# Fitting a nanobody to an OsmC family protein

A surface that mixes arginines with aromatic and aliphatic side chains sets a binder two tasks at once. It has to cover the nonpolar groups while leaving each positive charge with water or a suitable partner. The largely helical site considered here, on a bacterial OsmC family protein, is such a surface, and the binder is a nanobody of 113 residues.

Target sequence: MRIGLAGGLKVTAEFQGFTMWTDQPVAVGGDGSAPAPFDLFLASIGTCAGFFVARFCQGRGIDTAGIALELTAQHDEQSHLVTHIRLAIRLPASFPARCQPAVVRAAELCTVKQHLRAPPATAT

Starting nanobody: QVQLQESGGGLVQPGGSLRLSCAASGTSISEHDLGWYRQAPGKERELVASIDGDDFAMYAESVEGRFTISRDNVKNTLYLQMNSLKPEDTAMYYCRDFDTESWGQGTQVTVSS

This is the structural model for those sequences.
């Protein structure tokens, strides 16, 4: 993964033929053209959980139409660090009710969340 | 009253195998949602494998391809077959019955040379 400075406060990450962009809000000197880096961190948790939900549904032959995940984060007022991350799974009425507890547990298999419980070293 | 009793833990060399058992009493585990959790020292419990009432299994990425969860409804027992064990698999392993909200007391797995 290669990190590039793209002018202003825009930053790119290039990997595997993909390019991802970050920026900053106008309030902190960016152009608001892309999510901030921390939004991508939260998005990685949400999309990882979504992957396991999708795999559960695929394995059980369940249509994913109408399924959504909503991620919210609580911040400490003094440090502005995230203290809690809540993930809610929205299920349509057509979703098999007996499978609801199992799909919630499938989302718990997320590998990104596991790294938060045992954070890697960040040595240079 | 529902009771879950794990067994089959122990000391094993890297690359070795173990099979964990969780014998249930006071309930039938037939059609229950079940899982195996593990807890390494200083860490939170984590779900590593689950099996639903229709026997559909899911695994954490760290163990997929190496661990297999299964149940025997006749023996009322949940299993975890653990192959190609690594030092990072060292933990206390717990079975969980999600339908009764019951935990076992745990069995220790230690992987070291």
């Amino acid at each position: 993964m290669r990190i590039g400075l793209a002018g202003g406060l825009k930053v790119t990450a290039e990997f595997q033929g993909f390019t991802m962009w970050t920026d900053q809000p106008v309030a902190v000197g960016g152009d608001g053209s892309a999510p901030a880096p921390f939004d991508l961190f939260l998005a990685s948790i949400g999309t990882c959980a979504g992957f396991f939900v999708a795999r559960f549904c695929q394995g059980r032959g369940i249509d994913t139409a109408g399924i959504a995940l909503e991620l919210t984060a609580q911040h400490d007022e003094q440090s502005h660090l995230v203290t809690h991350i809540r993930l809610a799974i929205r299920l349509p009425a057509s979703f098999p009710a007996r499978c609801q507890p199992a799909v919630v547990r499938a989302a718990e298999l997320c590998t990104v969340k596991q790294h938060l419980r045992a954070p890697p070293a960040t040595a240079t | 009253q529902v009771q879950l009793q794990e067994s089959g833990g122990g000391l094993v060399q890297p690359g070795g195998s173990l099979r964990l058992s969780c014998a249930a009493s006071g309930t039938s585990i037939s059609e229950h949602d079940l899982g195996w959790y593990r807890q390494a020292p200083g860490k939170e419990r984590e779900l590593v494998a689950s099996i639903d009432g229709d026997d559909f299994a899911m695994y954490a990425e760290s163990v997929e391809g190496r661990f297999t969860i299964s149940r025997d409804n006749v023996k009322n027992t949940l299993y975890l077959q653990m192959n190609s064990l690594k030092p990072e698999d060292t933990a206390m392993y717990y079975c969980r019955d999600f339908d009764t909200e019951s935990w076992g007391q745990g069995t220790q797995v230690t992987v070291s040379s």

All structures here are computed models, and the binding outcomes drawn from them are predicted, not measured. Residues are numbered sequentially along each chain, without an antibody numbering scheme. Every change is in the binder, and each mutant is built from and compared with the incumbent, the best design so far.

## CDR1, CDR2 and the target's helices

What does S50→H do in the binder's CDR2?

Prediction: The modelled interaction gets stronger. Serine has no lasting contact with the target, whereas histidine lies against target A102 and R105, probably because its ring spans a gap that serine cannot. Binder Y37 and L47 also meet target E108, although binder D33 gives up its salt bridge to R105. H50 is carried forward.

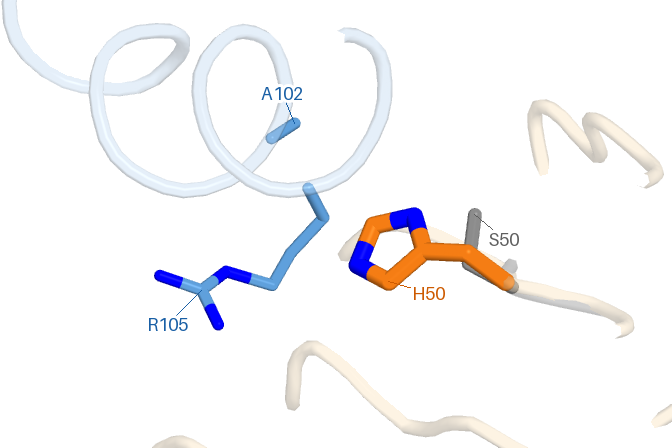
S50→H beside target A102 and R105, with the old side chain gray, the new one orange and the target's residues blue. Only one of the repeated predictions is pictured each time, with dashes for its possible hydrogen bonds; the description keeps to bonds found in a majority of the models.

How does D33→E/D54→L, spanning CDR1 and CDR2, fare?

Prediction: It ranks far lower, with no reliable placement on the target. In the incumbent, D33 only grazes target P101 and A102, while D54 forms salt bridges with target R60 and R98. Leucine cannot keep those bridges, but its effect cannot be separated from that of the longer acid at 33.

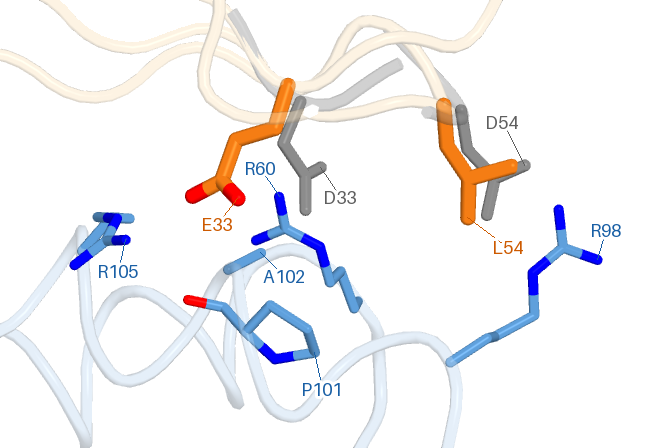
D33→E/D54→L with target R60, R98, P101, A102 and R105.

## The nonpolar patch and its rim

What follows from F56→V in CDR2?

Prediction: The mutant scores far below the incumbent, and the model cannot settle on a complex. The binder's F56 rests against the target's own F56, as well as its G59 and R60. Valine is still hydrophobic, but probably lacks the reach and flat face to cover them.

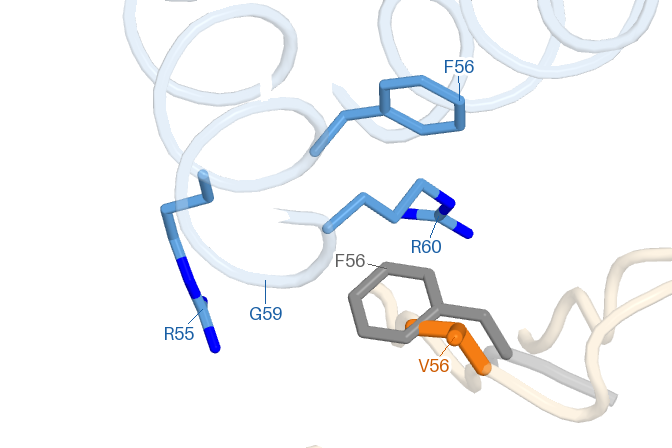
Binder F56→V with target R55, F56, G59 and R60.

What is the effect of M58→A, further along CDR2?

Prediction: The predicted effect is strongly negative, and no dependable pose emerges. Binder M58 nestles among target F52, R55, F56 and A106. Trimming it to a methyl group would presumably leave that space unfilled.

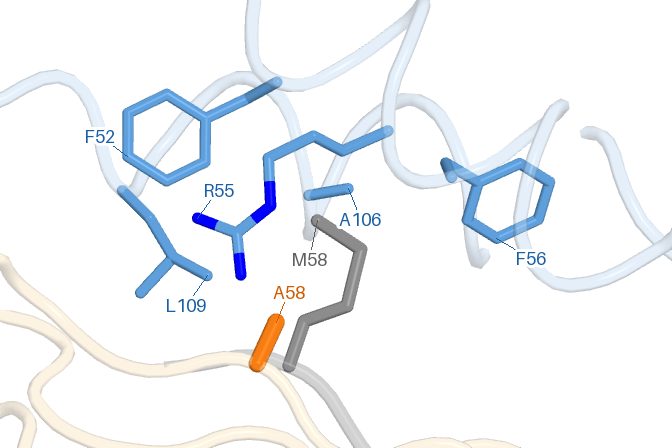
M58→A with target F52, R55, F56, A106 and L109.

And M58→F at the same position?

Prediction: By the model, this mutant is far less likely to bind, and its placement is uncertain. Since both a smaller and a bulkier nonpolar residue do poorly, the space beside target F52 and F56 seems to suit methionine's slim, flexible chain.

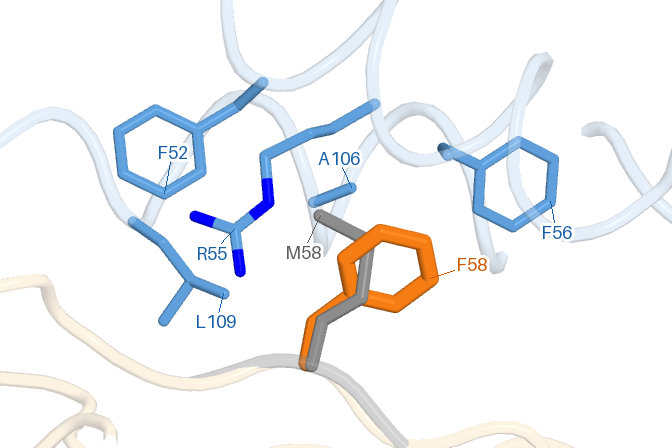
M58→F among target F52, R55, F56, A106 and L109.

What happens with D54→N in CDR2?

Prediction: The modelled interaction gets much weaker, leaving no convincing complex. Asparagine is about the size of aspartate but neutral, so it cannot form salt bridges with target R60 and R98. That loss may matter in this particular incumbent, though there is no trustworthy pose to confirm it.

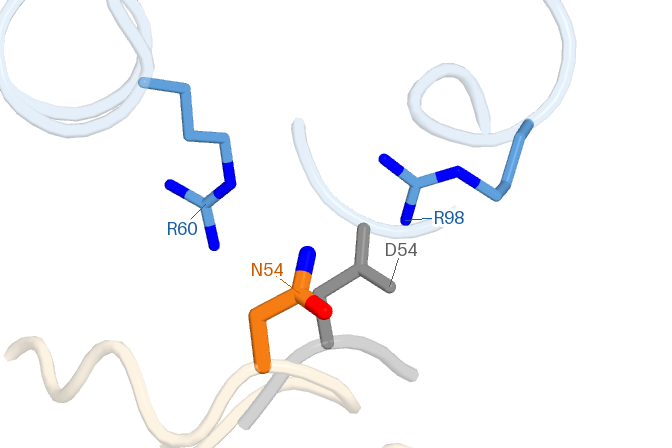
D54→N with target R60 and R98.

## Around target R105 and R98

Where does Y59→W/F98→Q, in CDR2 and CDR3, rank?

Prediction: It ranks lower than the incumbent. Either ring at 59 only brushes target F52 and L109. Q98 keeps phenylalanine's contact with target R105 and adds a hydrogen bond, but binder R96 now lies close to that like charge, and binder Y37 and L47 lose target E108. These shifts may outweigh the new bond, and neither change can be blamed alone.

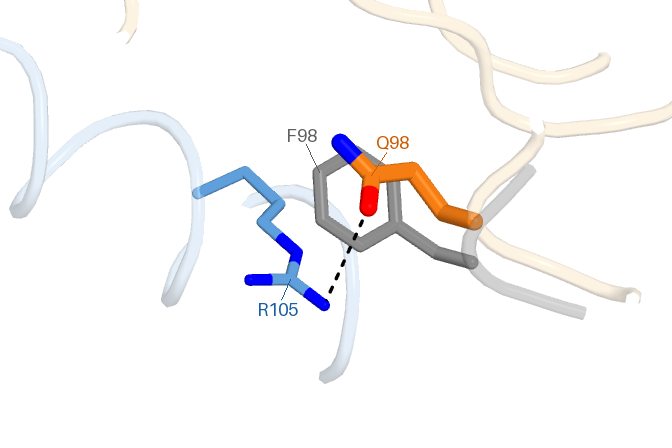
The F98→Q change beside target R105.

What comes of G53→N in CDR2?

Prediction: The mutant scores above the incumbent. Glycine makes no persistent contact, while asparagine lies against target R98. That arginine trades its salt bridge with binder D54 for bridges with binder D33 and D99, and gains a backbone hydrogen bond with binder E31. The small amide may help seat R98 among these partners. N53 joins H50 in the incumbent.

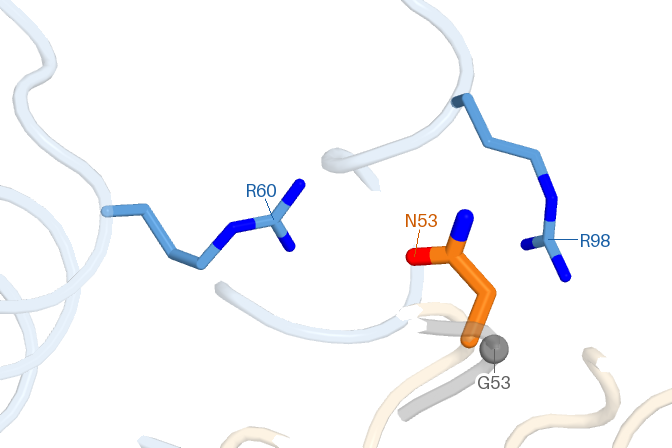
G53→N with target R60 and R98.

How does the design respond to D33→F in CDR1?

Prediction: Its modelled interaction becomes far weaker, and the pose is unresolved. Binder D33 now pairs with target R98. Phenylalanine removes that acid and probably crowds the polar groups gathered around the arginine.

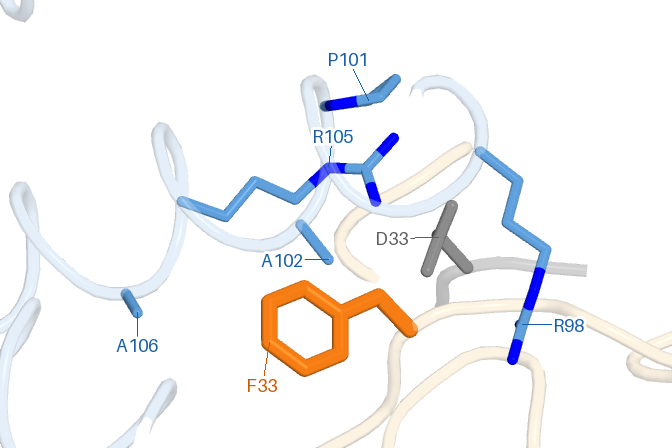
D33→F with target R98, P101, A102, R105 and A106.

## Along the binder's CDR2

What does D54→L do by itself?

Prediction: It scores far below the incumbent and cannot be placed with confidence. At this stage binder D54 simply rests against target R60, so the contacts do not explain so large a drop. A purely nonpolar side chain may be poorly suited to this charged edge.

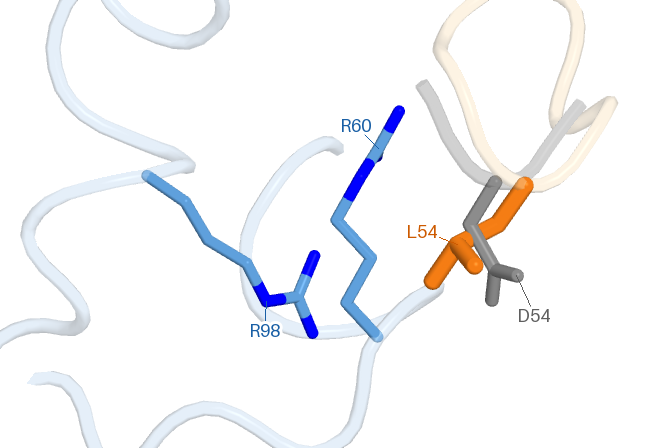
D54→L beside target R60 and R98.

What about the exchange N53→F/F56→N?

Prediction: The mutant ranks far lower. F53 keeps the contact with target R98 and adds C99. However, N56 loses target F56 and G59 and only skims R60, which binder D54 also leaves. Uncovering the aromatic patch is a plausible cause, in line with F56→V, although the change at 53 may contribute.

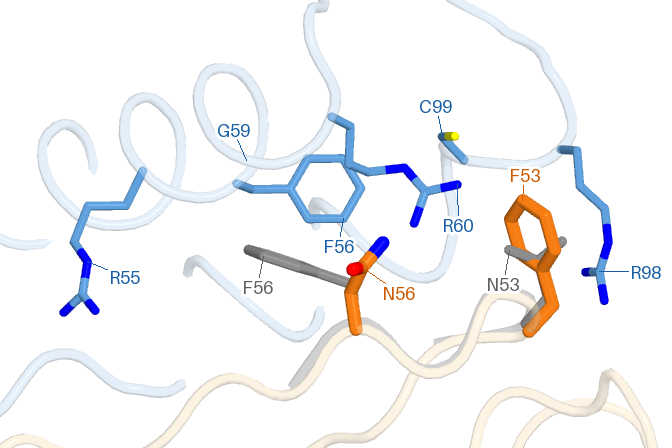
Binder N53→F/F56→N with target R55, F56, G59, R60, R98 and C99.

How does N53→G/D54→F compare with the incumbent?

Prediction: Binding is far less likely by the model, which finds no credible arrangement. Returning to glycine removes the side chain that meets target R98, while phenylalanine replaces the aspartate beside target R60. Either change could be costly, and their shares are unknown.

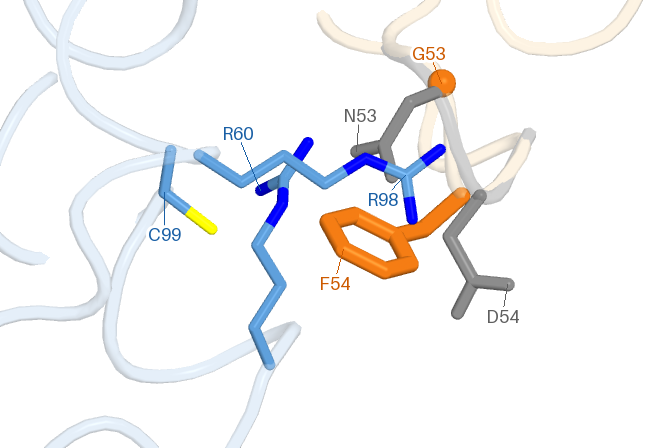
N53→G/D54→F with target R60, R98 and C99.

What results from M58→E/Y59→F?

Prediction: The predicted effect is large and negative, with no well-defined complex. Glutamate would bring a charge to where methionine lies against target F52, F56 and A106, and nearby target R55 may not offset the cost of burying it. Binder Y59 has only a glancing contact with target F52 and L109, making 58 the likelier cause, though this is not isolated.

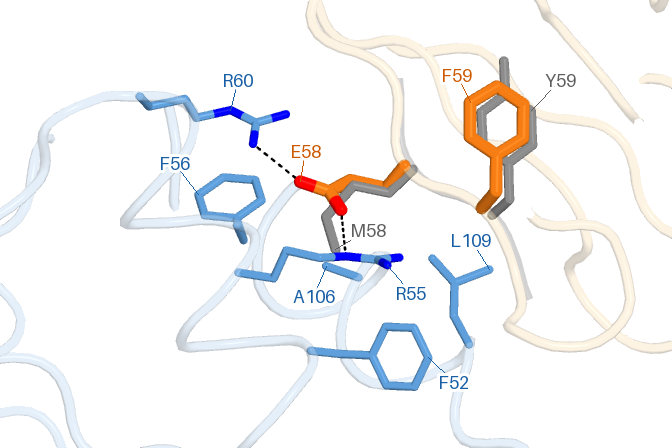
M58→E/Y59→F with target F52, R55, F56, R60, A106 and L109.

## The loops facing the target's arginines

What does D99→Y do in CDR3?

Prediction: The modelled interaction gets weaker. Aspartate forms a salt bridge with target R98, whereas tyrosine finds no regular partner. Binder E31 and D33 also lose their bonds to R98, and binder D54 leaves target R60. The groups around R98 appear to depend on one another.

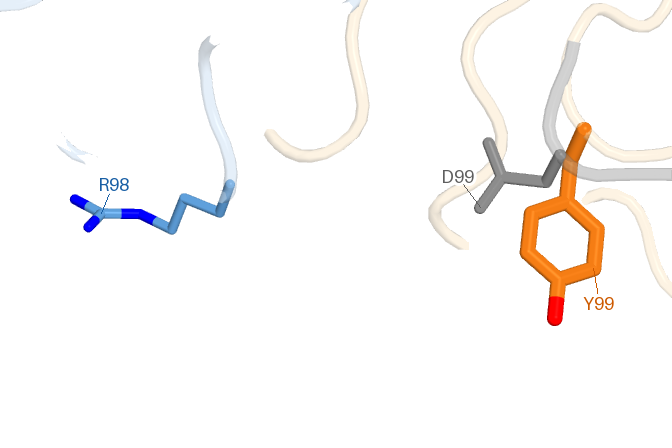
D99→Y beside target R98.

How does D54→K/Y59→T in CDR2 fare?

Prediction: It ranks higher. Lysine lies against target R60 as aspartate did, and threonine, like tyrosine, hardly reaches target F52 and L109, so the local contacts do not explain the gain. Elsewhere, binder D33 gains a salt bridge and H50 a hydrogen bond to target R105, and binder D52 meets target F56, while binder Y37 and L47 release target E108.

The nanobody may be settling a little differently, and neither change can take the credit alone. An acid at 54 is evidently dispensable in this setting. Both changes pass into the incumbent.

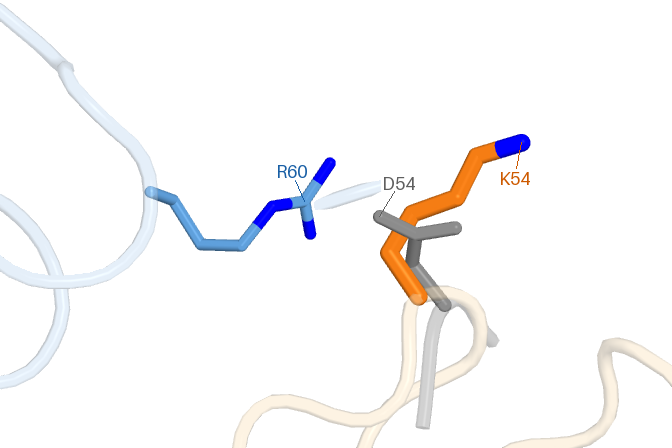
The D54→K change beside target R60.

What happens with F98→V in CDR3?

Prediction: The mutant scores far below the incumbent and has no reliable pose. Binder F98 lies against target R105. Glutamine kept that contact in an earlier double mutant, so short, branched valine may simply lack the reach.

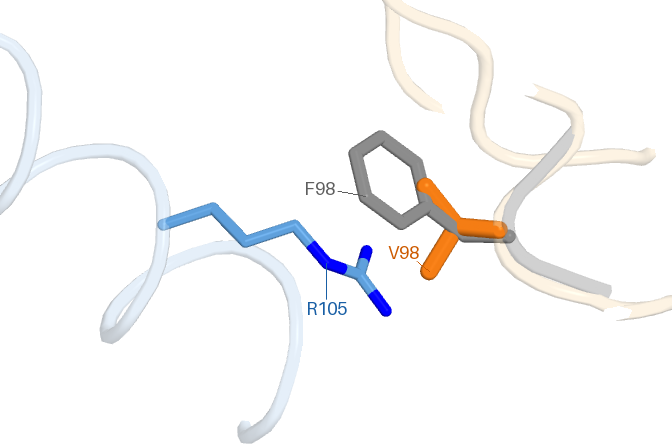
F98→V laid over the earlier design's pose, with target R105.

What is the effect of N53→Q in CDR2?

Prediction: The predicted effect is negative. Glutamine still meets target R98, and binder Y37 and E61 gain hydrogen bonds to target E108 and T111, respectively. But binder D33 and H50 lose their bonds to target R105, and binder D52 parts from target F56. The extra methylene may nudge the loops out of their closer fit.

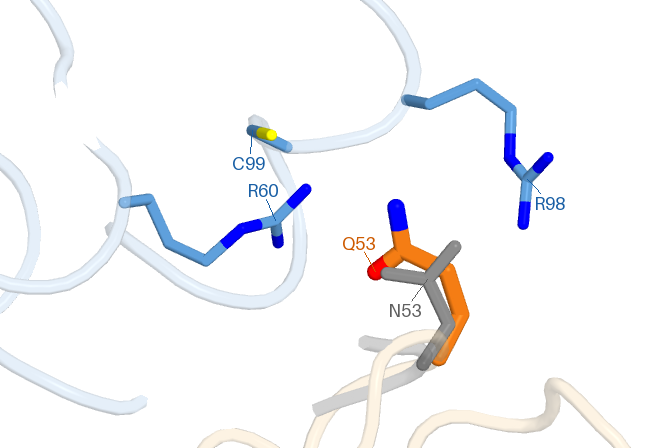
N53→Q with target R60, R98 and C99.

Where does D33→W in CDR1 place the design?

Prediction: It ranks far lower, and the model gives no clear complex. The incumbent's D33 bridges to target R98 and R105. As with phenylalanine, a bulky neutral ring removes the charge pairing and probably fits poorly.

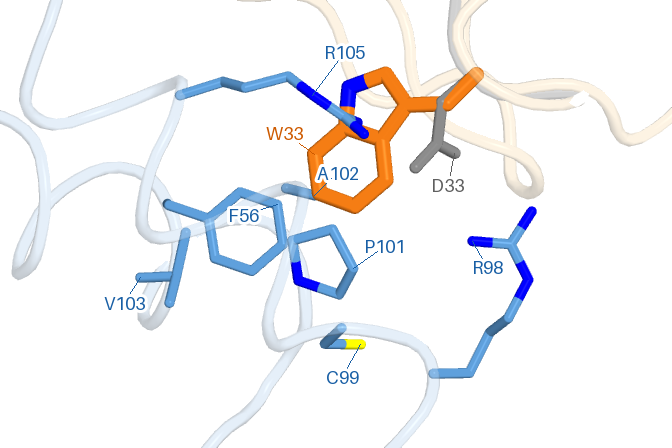
D33→W laid over the earlier design's pose, with target residues including R98, P101, A102 and R105.

What comes of F56→R in CDR2?

Prediction: By the model, the mutant is much less likely to bind, and its position is undetermined. Arginine replaces the ring covering target F56 and G59 and would bring a like charge toward target R60. Together with the valine and asparagine mutants, this suggests a preference for a broad, uncharged ring.

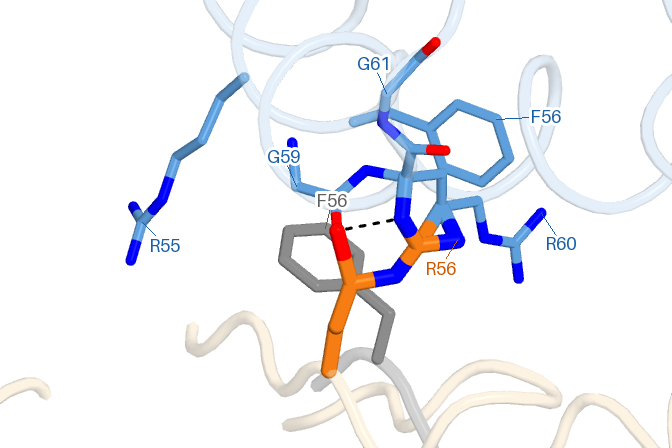
Binder F56→R with target R55, F56, G59, R60 and G61.

## The whole interface

The best design overall carries S50→H/G53→N/D54→K/Y59→T. It ranks far higher than the starting nanobody, and its interface is predicted with moderate confidence.

Final sequence: QVQLQESGGGLVQPGGSLRLSCAASGTSISEHDLGWYRQAPGKERELVAHIDNKDFAMTAESVEGRFTISRDNVKNTLYLQMNSLKPEDTAMYYCRDFDTESWGQGTQVTVSS

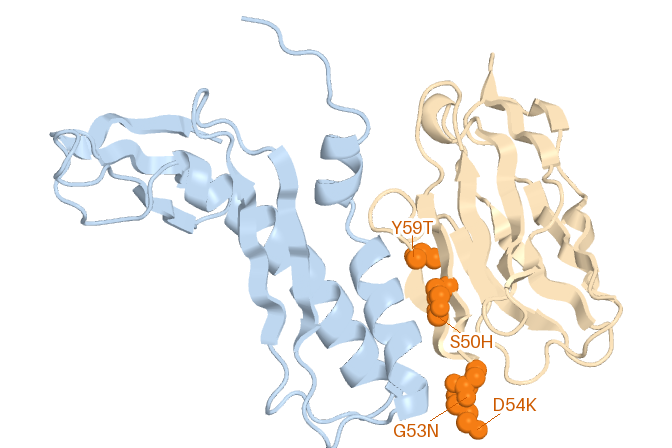
The whole final complex, with the target pale blue, the binder pale orange and side chains that differ from the start as orange spheres.

Against this target, the predictions favor a closely fitted nonpolar center in CDR2. Binder position 56 does best with phenylalanine over target F56, G59 and R60, and position 58 with flexible methionine among target F52, R55, F56, A106 and L109.

Around that center, they favor partners for the arginines. Acids at binder 33 and 99 and a compact amide at 53 attend target R98, while binder D33, H50 and F98 surround target R105. Binder D52, E64 and E44 pair with target R60, R55 and R117, respectively, although no mutant tests them.

The predictions argue against shrinking, enlarging or charging binder 58, removing the ring at 56 or 98, lengthening the amide at 53, and replacing the acids at 33 or 99 with aromatics. At binder 54, every mutant with a neutral residue ranks far lower, whereas aspartate, or lysine together with T59, is accommodated, so simple charge matching is an incomplete guide there.